# Mutating a minibinder against DinB

The target is the bacterial damage-inducible protein DinB.

Target sequence: MSDEESFMLDQFIETWQINNRINLYLLEAIAPEALGGVSASGGRSVALQFAHLHNVRLMWVETAAPELLVPKIPTKTKADKEALTKALLHDALVQSGESIEHLLRQGFKSGRIKGFKPHPAAFLGYLLSHEGYHRGEIGIILTQAGTPLDDKISYGLWEWGVR

Starting binder sequence: GKKLSKKKKAKAQALIAQLQKDFKDSPSLMPQIAALKKVVDAAEETESENDDDEETMSFIDELVQMAMALKMDSGDYENPAAASLIRVLRHGN

Computed backbone of the complex, before any changes:
């Protein structure tokens, strides 16, 4: 791998790492009592939104590099949903974040993410876009539930040079 | 370009039929399954089981990506027919 390619790879990997730290920063700012909040239209609670990020990452890992799998979070039953704690979600996002980091490193070296078109840079963008979408939904849920993010936290989600 | 072995195409078609059955009451998922069905049904059949050429791998990646989008939209990440379909497309199993 050329020096220029290695430099670019490091920046792409750092971009993913920052994204995951932004998710953890958001999770840490949410009070445990707010994890059960849902939007006016229903759908995933705040806790289930974080579980969804983790499980979608692993859906791709299972397809593209199953040796990198870590356990998915069960989300189907009432008991499953009630078991979702900040500690569980935090640890899951750290683990699946590392799995995706390794998948990206493999993909940039090979030029391909198995099961995804067109290329690994687009896969990175796809994951960033997906997780940004769900961060937006979490913010809306918290506001509707009367537990809005503090302004400093809300702006902190954009401070990618700090997190 | 858009080629599948006879065996792989037949297995994929059977699994897509199972997906139609699994999600028959979903107006949002049924059009996605129909789109996947259309692409698989239109694939040219080949006697070769060798998927290593770039065009075949790209087509397989396209089909897998469609199946992954279905899993994401359904929220059923462990749906057996979708999981089997992805495995058949990648490995012929």

All structures here are predicted, and every binding outcome is computed from them rather than measured.

## The binder loop and the contact with target Lys117

Per the model, Y77D probably enhances recognition of the target. Tyr77, in a binder loop, hydrogen-bonds to target Arg44 and His52 and lies against His52, Asn55, Val56 and Met59. The much smaller Asp77 only grazes target Lys76, so the direct contacts do not explain the gain. A negative charge may suit a region that holds target Arg44 and Lys76. Y77D is carried forward.

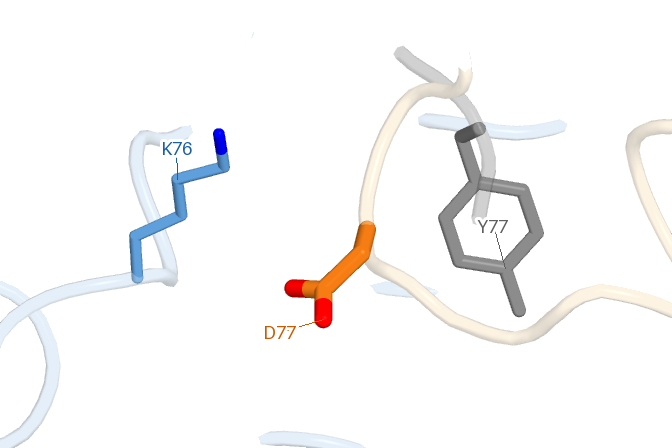
Y77D near target Lys76, with the old binder laid onto the new pose, the old side chain in gray, the new one in orange and the target in blue. Throughout, dashed lines are the polar contacts of just the one model drawn; only those that persist from model to model count as bonds in the text.

The predicted affinity of the S58D mutant, set against the best design so far, comes out behind. Ser58, in binder helix 3, hydrogen-bonds to target Lys117. Asp58 rests against that lysine and forms a salt bridge with it, while binder Asp61 loses touch with target Lys114. The new charge pair may not repay the cost of stripping water from a carboxylate. Ser58 stays.

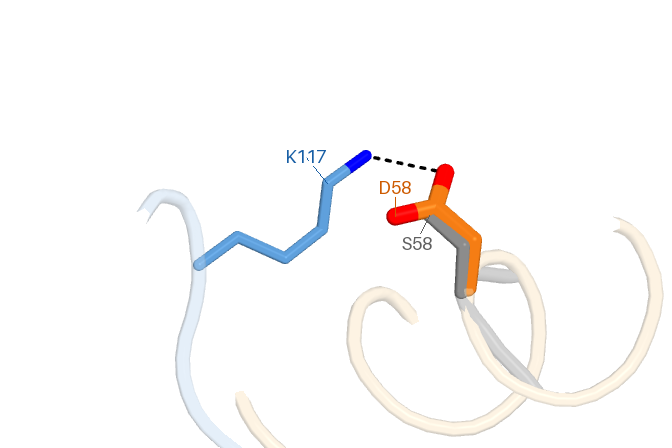
S58D beside target Lys117.

Following S58W, the modelled complex shows impaired binding. The indole lies against target Lys117 and Pro118, without the serine's hydrogen bond. Binder Asp61 again loses target Lys114, although binder Asp76 gains a salt bridge to target Lys76 and binder Asp77 a hydrogen bond to target His52. With both an acid and a large aromatic faring worse, the position seems to prefer a small, neutral, polar group, and serine is retained.

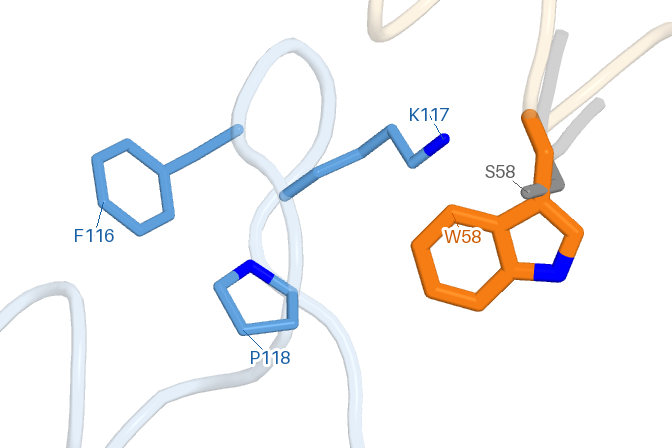
S58W with target Phe116, Lys117 and Pro118.

## Helices 3 and 4 against target Met59, Thr63 and the Gly115 loop

The R90Y mutant shows improved predicted binding to the target. Arg90, in binder helix 4, touches target Thr63 and hydrogen-bonds to its backbone. Tyr90 instead lies along target Lys114 and bonds to the backbone of Gly115. The gain comes despite the loss of the contacts from binder Met57 to target Arg112 and from binder Asp61 to target Lys114, and of the backbone bond between binder Gln65 and target Gly115. Arg90 sits near target Lys114 in the starting design, so relief of charge repulsion is a plausible cause. R90Y is carried forward.

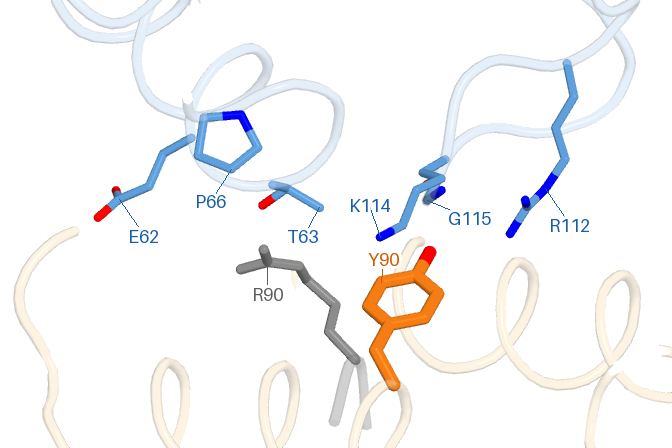
R90Y among target Thr63, Lys114, Gly115 and their neighbours.

Computed affinity following K71Y+Y90A, with the best design so far as reference, increases. In binder helix 3, Tyr71 meets target Met59 as the lysine did. Binder Ala90 gives up the tyrosine's bond to target Gly115, sits against Thr63 and hydrogen-bonds through its own backbone to Lys114. Binder Met57, Met72 and Ile86 pick up target Arg112, Tyr126 and Met59, respectively, while binder Gln65 no longer leans on target Lys117. An aromatic ring is a good partner for methionine, and alanine keeps position 90 uncharged, but the two contributions cannot be separated here. Both mutations are kept.

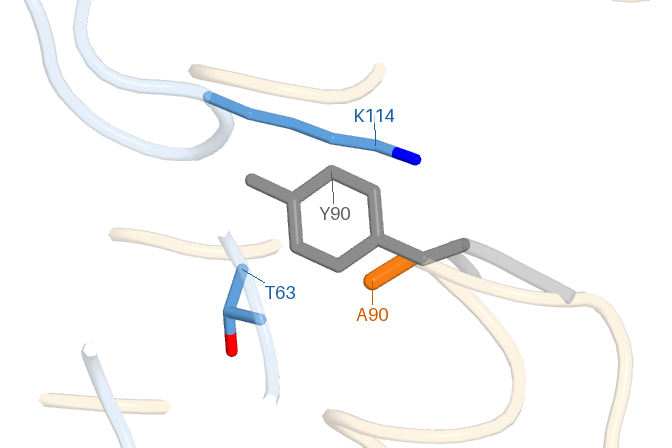
Y90A with target Thr63 and Lys114, the old binder laid onto the new pose.

Per the model, D61V+E62Y probably impairs recognition of the target severely. Asp61, in binder helix 3, forms a salt bridge with target Arg112, hydrogen-bonds to the Gly115 backbone and touches Gly115 and Lys117. Val61 lies against target Gly115, Phe116 and Lys117 but makes neither polar link. Binder Glu62 only brushes target Lys117, and Tyr62 finds no lasting partner. Binder Met57 also loses target Arg112, while binder Ala83 gains target Met59. Position 61 looks the likelier cause, though it is not tested alone. The pair is discarded.

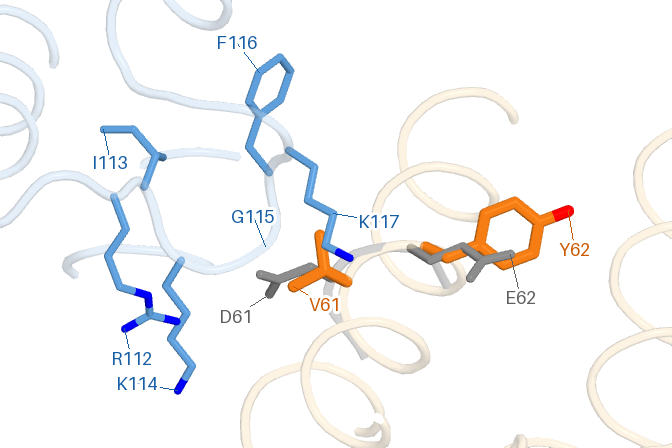
D61V+E62Y along target residues Arg112 to Lys117.

The Y71I+A83F mutant is dropped, as it is predicted to bind the target worse. Binder Ile71 still touches target Met59. In binder helix 4, Ala83 scarcely reaches that methionine, whereas Phe83 contacts both it and target Lys72. The surroundings shift: binder Ile86 moves from target Met59 to Thr63, and binder Glu78 gains target Thr75 and Lys76. Binder Met72 no longer rests on target Tyr126, nor binder His91 on target Thr63. The missing ring at 71, the added bulk at 83, or both could be responsible.

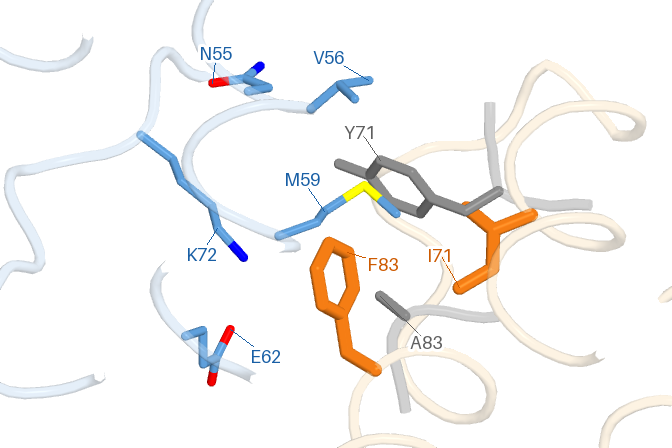
Y71I+A83F with target Asn55, Val56, Met59, Glu62 and Lys72.

The expected affinity of D61A+H91R, set against the best design so far, comes out even. Binder Ala61 touches target Gly115, Phe116 and Lys117 without the aspartate's salt bridge or hydrogen bond. His91, in binder helix 4, bonds to the backbone of target Glu62 and Thr63, whereas Arg91 makes no persistent contact. Binder Val64 gains target Trp60, and binder Met72 trades target Tyr126 for a backbone hydrogen bond to Arg44. The contacts do not readily explain why these losses are tolerated, but the salt bridge from position 61 appears dispensable in this setting. Neither mutation is adopted.

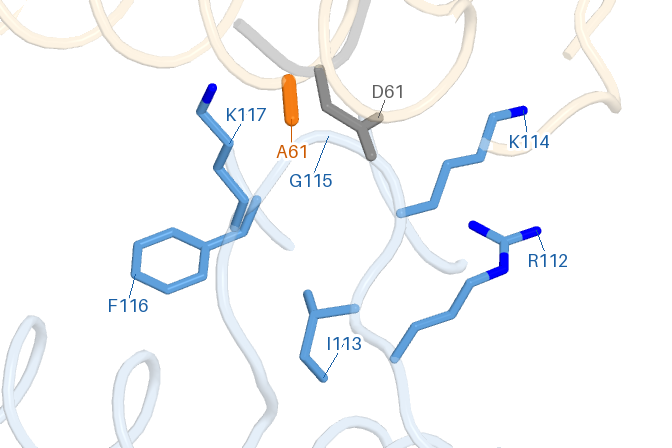
D61A along target residues Arg112 to Lys117.

Following D77H+A83L, the complex shows impaired binding in the prediction. Binder Asp77 at this stage only skims target Thr75, while His77 hydrogen-bonds to target Arg44 and rests against His52. Binder Leu83 reaches target Met59 more fully than alanine does. Binder Asp61 gains target Lys114, and binder Met72 loses target Tyr126. As with Tyr77, a better-connected ring at 77 accompanies a poorer result than aspartate, which hints that charge matters there, although Leu83 may share the blame. Both are set aside.

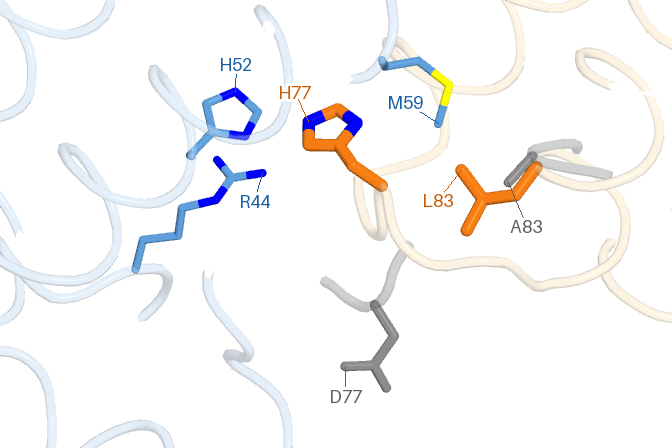
D77H+A83L with target Arg44, His52 and Met59, the old binder laid onto the new pose.

The M57D+I86M mutant shows reduced predicted binding to the target. In binder helix 3, Asp57 keeps the methionine's contact with target Arg112 and adds a salt bridge. In helix 4, Met86 meets target Met59 as isoleucine did. Binder Ala83 gains target Met59, and binder Met72 loses target Tyr126. Another acid may add little when binder Asp61 already pairs with that arginine, and a flexible methionine may cost more to hold in place than isoleucine. Met57 and Ile86 stay.

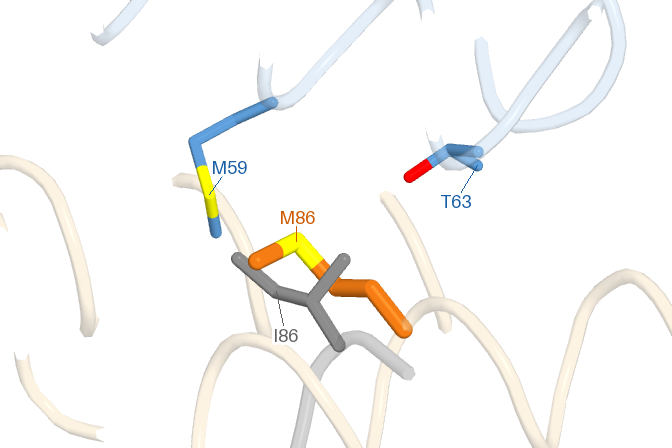
I86M with target Met59 and Thr63.

Modelled affinity following V64I, relative to the best design so far, is maintained. Val64, in binder helix 3, sits against target Gly115, and Ile64 keeps that contact while extending to Thr63. There seems to be room for the extra carbon but little reward for it, so Val64 remains.

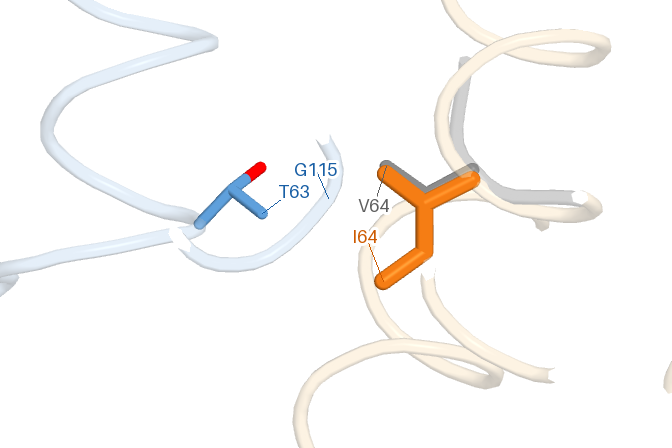
V64I with target Thr63 and Gly115.

The L70I+A83I mutant is a keeper, predicted to bind the target better. Neither leucine nor isoleucine at position 70 of binder helix 3 holds a contact with the target. Binder Ile83 settles against target Met59, which alanine hardly reaches, and binder Asp77 gains a hydrogen bond to target Asn55. Better hydrophobic cover of Met59 is a possible reason, but Phe83 and Leu83 also reach it in pairs that lose ground. Isoleucine's shape, the partner mutations in those pairs or an indirect effect of Ile70 could make the difference. Both mutations are carried forward.

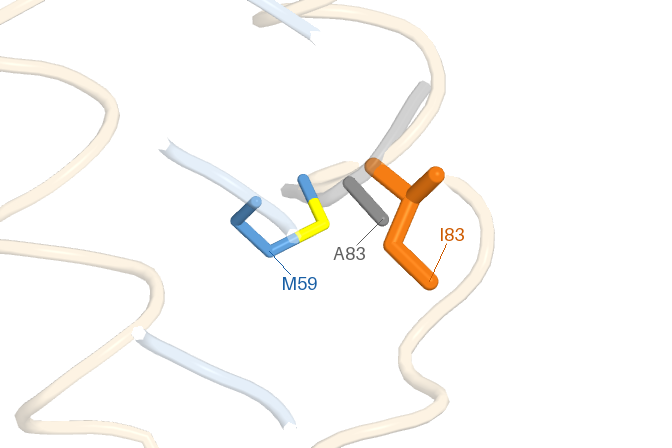
A83I beside target Met59.

## Helix 3 and the loop that follows it

Per the model, D61H+M72R probably weakens recognition of the target by a large margin. Binder His61 keeps the hydrogen bond to the target Gly115 backbone and touches Lys114, Gly115 and Lys117. The salt bridge to target Arg112 is gone, as is that arginine's contact with binder Met57. Binder Met72 lies against target Val56, Tyr126 and His130, whereas Arg72 hydrogen-bonds to Tyr126, retains His130 and loses Val56. A charge in this largely nonpolar patch and a ring at 61 could each be costly. Neither is kept.

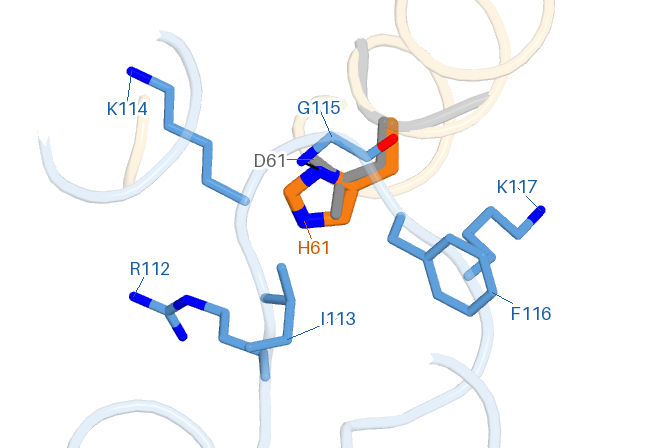
D61H along target residues Arg112 to Lys117.

The computed affinity of Y71L comes out behind that of the best design so far. Binder Tyr71 now spans target Val56 and Met59, while Leu71 reaches only Met59. Binder Asp77 also loses its bond to target Asn55 and its close fit against His52 and Asn55. New contacts from binder Asp61, Gln65 and Glu78 to target Lys114, Lys117 and Thr75, respectively, do not compensate. This single mutation suggests that hydrophobicity alone is not enough at 71, and that the broad ring may also help position the binder loop. Tyr71 stays.

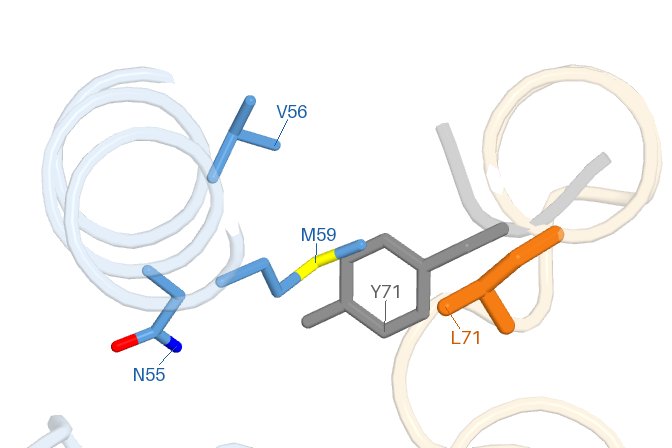
Y71L with target Asn55, Val56 and Met59.

Following G75Q, the modelled complex shows essentially unchanged binding. Gly75, in the binder loop, has only a glancing contact with target Arg44, and Gln75 merely brushes Gly43 and Arg44. The position appears too peripheral for this side chain to matter, and glycine is retained.

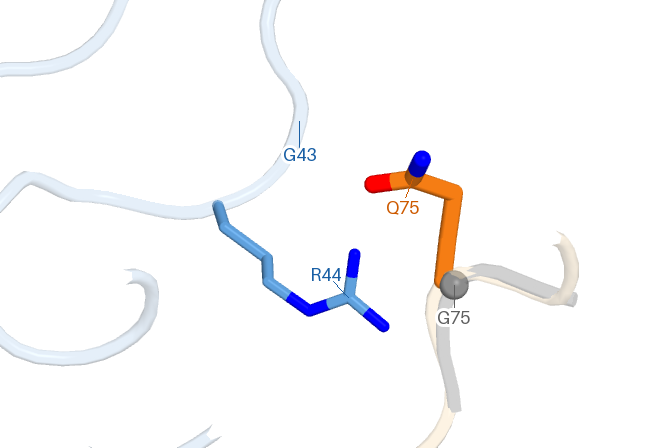
G75Q near target Gly43 and Arg44.

The D61H+Y71H mutant shows greatly reduced predicted binding. Binder His61 again keeps the bond to target Gly115 and forfeits the salt bridge to Arg112. Binder His71 touches target Met59 but, like leucine, misses Val56. Binder Ser58 loses its hydrogen bond to target Lys117, and binder Asp77 parts from target Asn55. Both ends of the interface seem to suffer, and the pair is rejected.

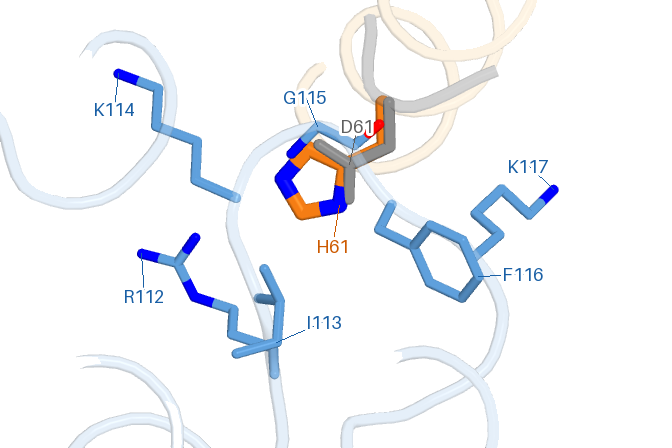
D61H with the target stretch that includes Arg112, Gly115 and Lys117.

Expected affinity following M57W+D61V, with the best design so far as reference, decreases sharply. Binder Trp57 spreads over target Arg112, Ile113 and Lys114, where methionine touches only Arg112. Binder Val61 again lacks the aspartate's polar links. Binder Gln65 loses its hydrogen bonds to the backbone of target Gly115 and Lys117 and its contact with Phe116, while binder His91 gains target Pro66. Added nonpolar surface apparently cannot replace the bonding along this target loop. Since a mutant with Ala61 holds level, the shape of valine may matter as well as the lost charge. Neither mutation is kept.

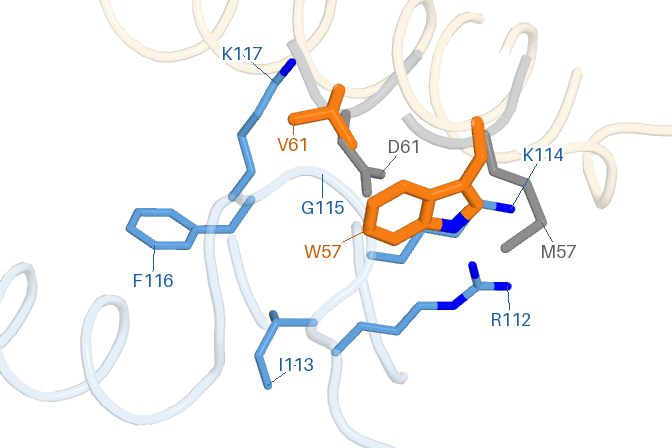
M57W+D61V along target residues Arg112 to Lys117.

The E78D mutant brings no clear gain or loss in predicted binding. Glu78, in the binder loop, rests on target Pro74 and hydrogen-bonds to the backbone of Thr75 and Lys76. Asp78 keeps those bonds, adds another to target Thr75 and lies against Thr75 and Lys76 instead of Pro74. Both acids sit near the like charge of target Asp80, so the exchange seems to alter little. Glu78 stays.

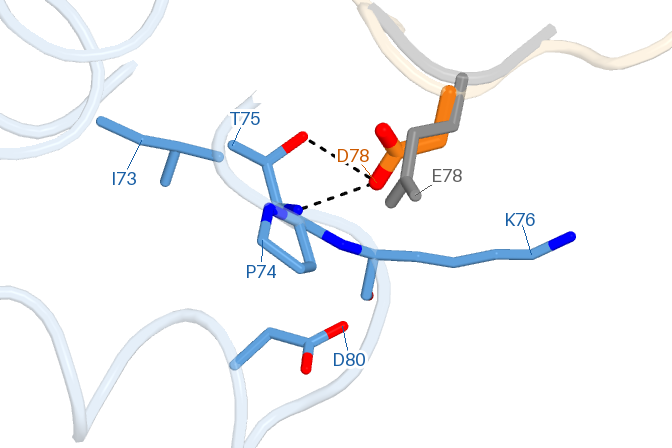
E78D with target Ile73, Pro74, Thr75, Lys76 and Asp80.

## The whole interface

The best design overall differs from the start by L70I+K71Y+Y77D+A83I+R90A. It is predicted to bind far better than the starting design, and its interface is modelled with confidence.

Final binder sequence: GKKLSKKKKAKAQALIAQLQKDFKDSPSLMPQIAALKKVVDAAEETESENDDDEETMSFIDELVQMAMAIYMDSGDDENPAAISLIRVLAHGN

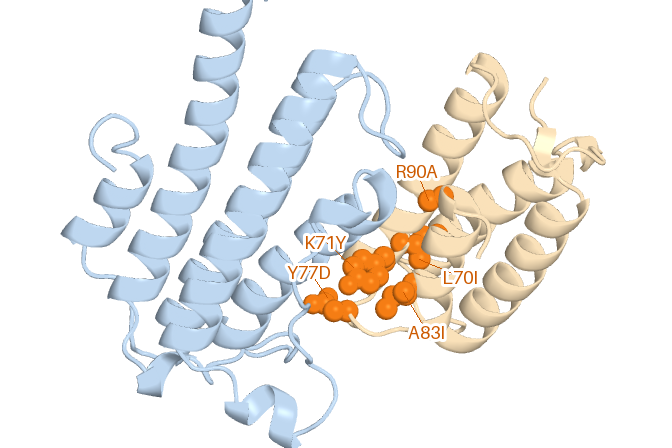
The final complex, with the target in pale blue, the binder in pale orange and the side chains that differ from the start as orange spheres.

Along the target loop from Arg112 to Lys117, the predictions favor polar side chains that pair with its charges and exposed backbone. Binder Ser58 bonds to target Lys117, binder Asp61 links target Arg112 and Gly115, and binder Gln65 bonds to the loop's backbone, with binder Met57 and Val64 adding nonpolar contact. Nearby, binder position 90 does better uncharged, and is alanine in the best design.

On the target's helical surface, the predictions favor hydrophobic cover. Binder Met68, Tyr71, Ile83 and Ile86 surround target Met59, with the tyrosine also reaching Val56, and binder Met72 lies against target Val56, Tyr126 and His130. In the binder loop, aspartate is preferred at 77, where it ends up forming a salt bridge with target Arg44 and hydrogen bonds with His52 and Asn55. Binder Glu78 holds the backbone of target Thr75 and Lys76, and binder Arg87 pairs with target Glu62. V64I, G75Q and E78D are tolerated without benefit.

The predictions argue against aspartate or tryptophan at binder position 58, leucine at 71, tyrosine at 77 and arginine at 90. The largest losses all include valine or histidine at 61, though always alongside another mutation. An added salt bridge or a larger contact patch is no guarantee of better predicted binding, so each mutation is best judged together with the contacts it disturbs elsewhere.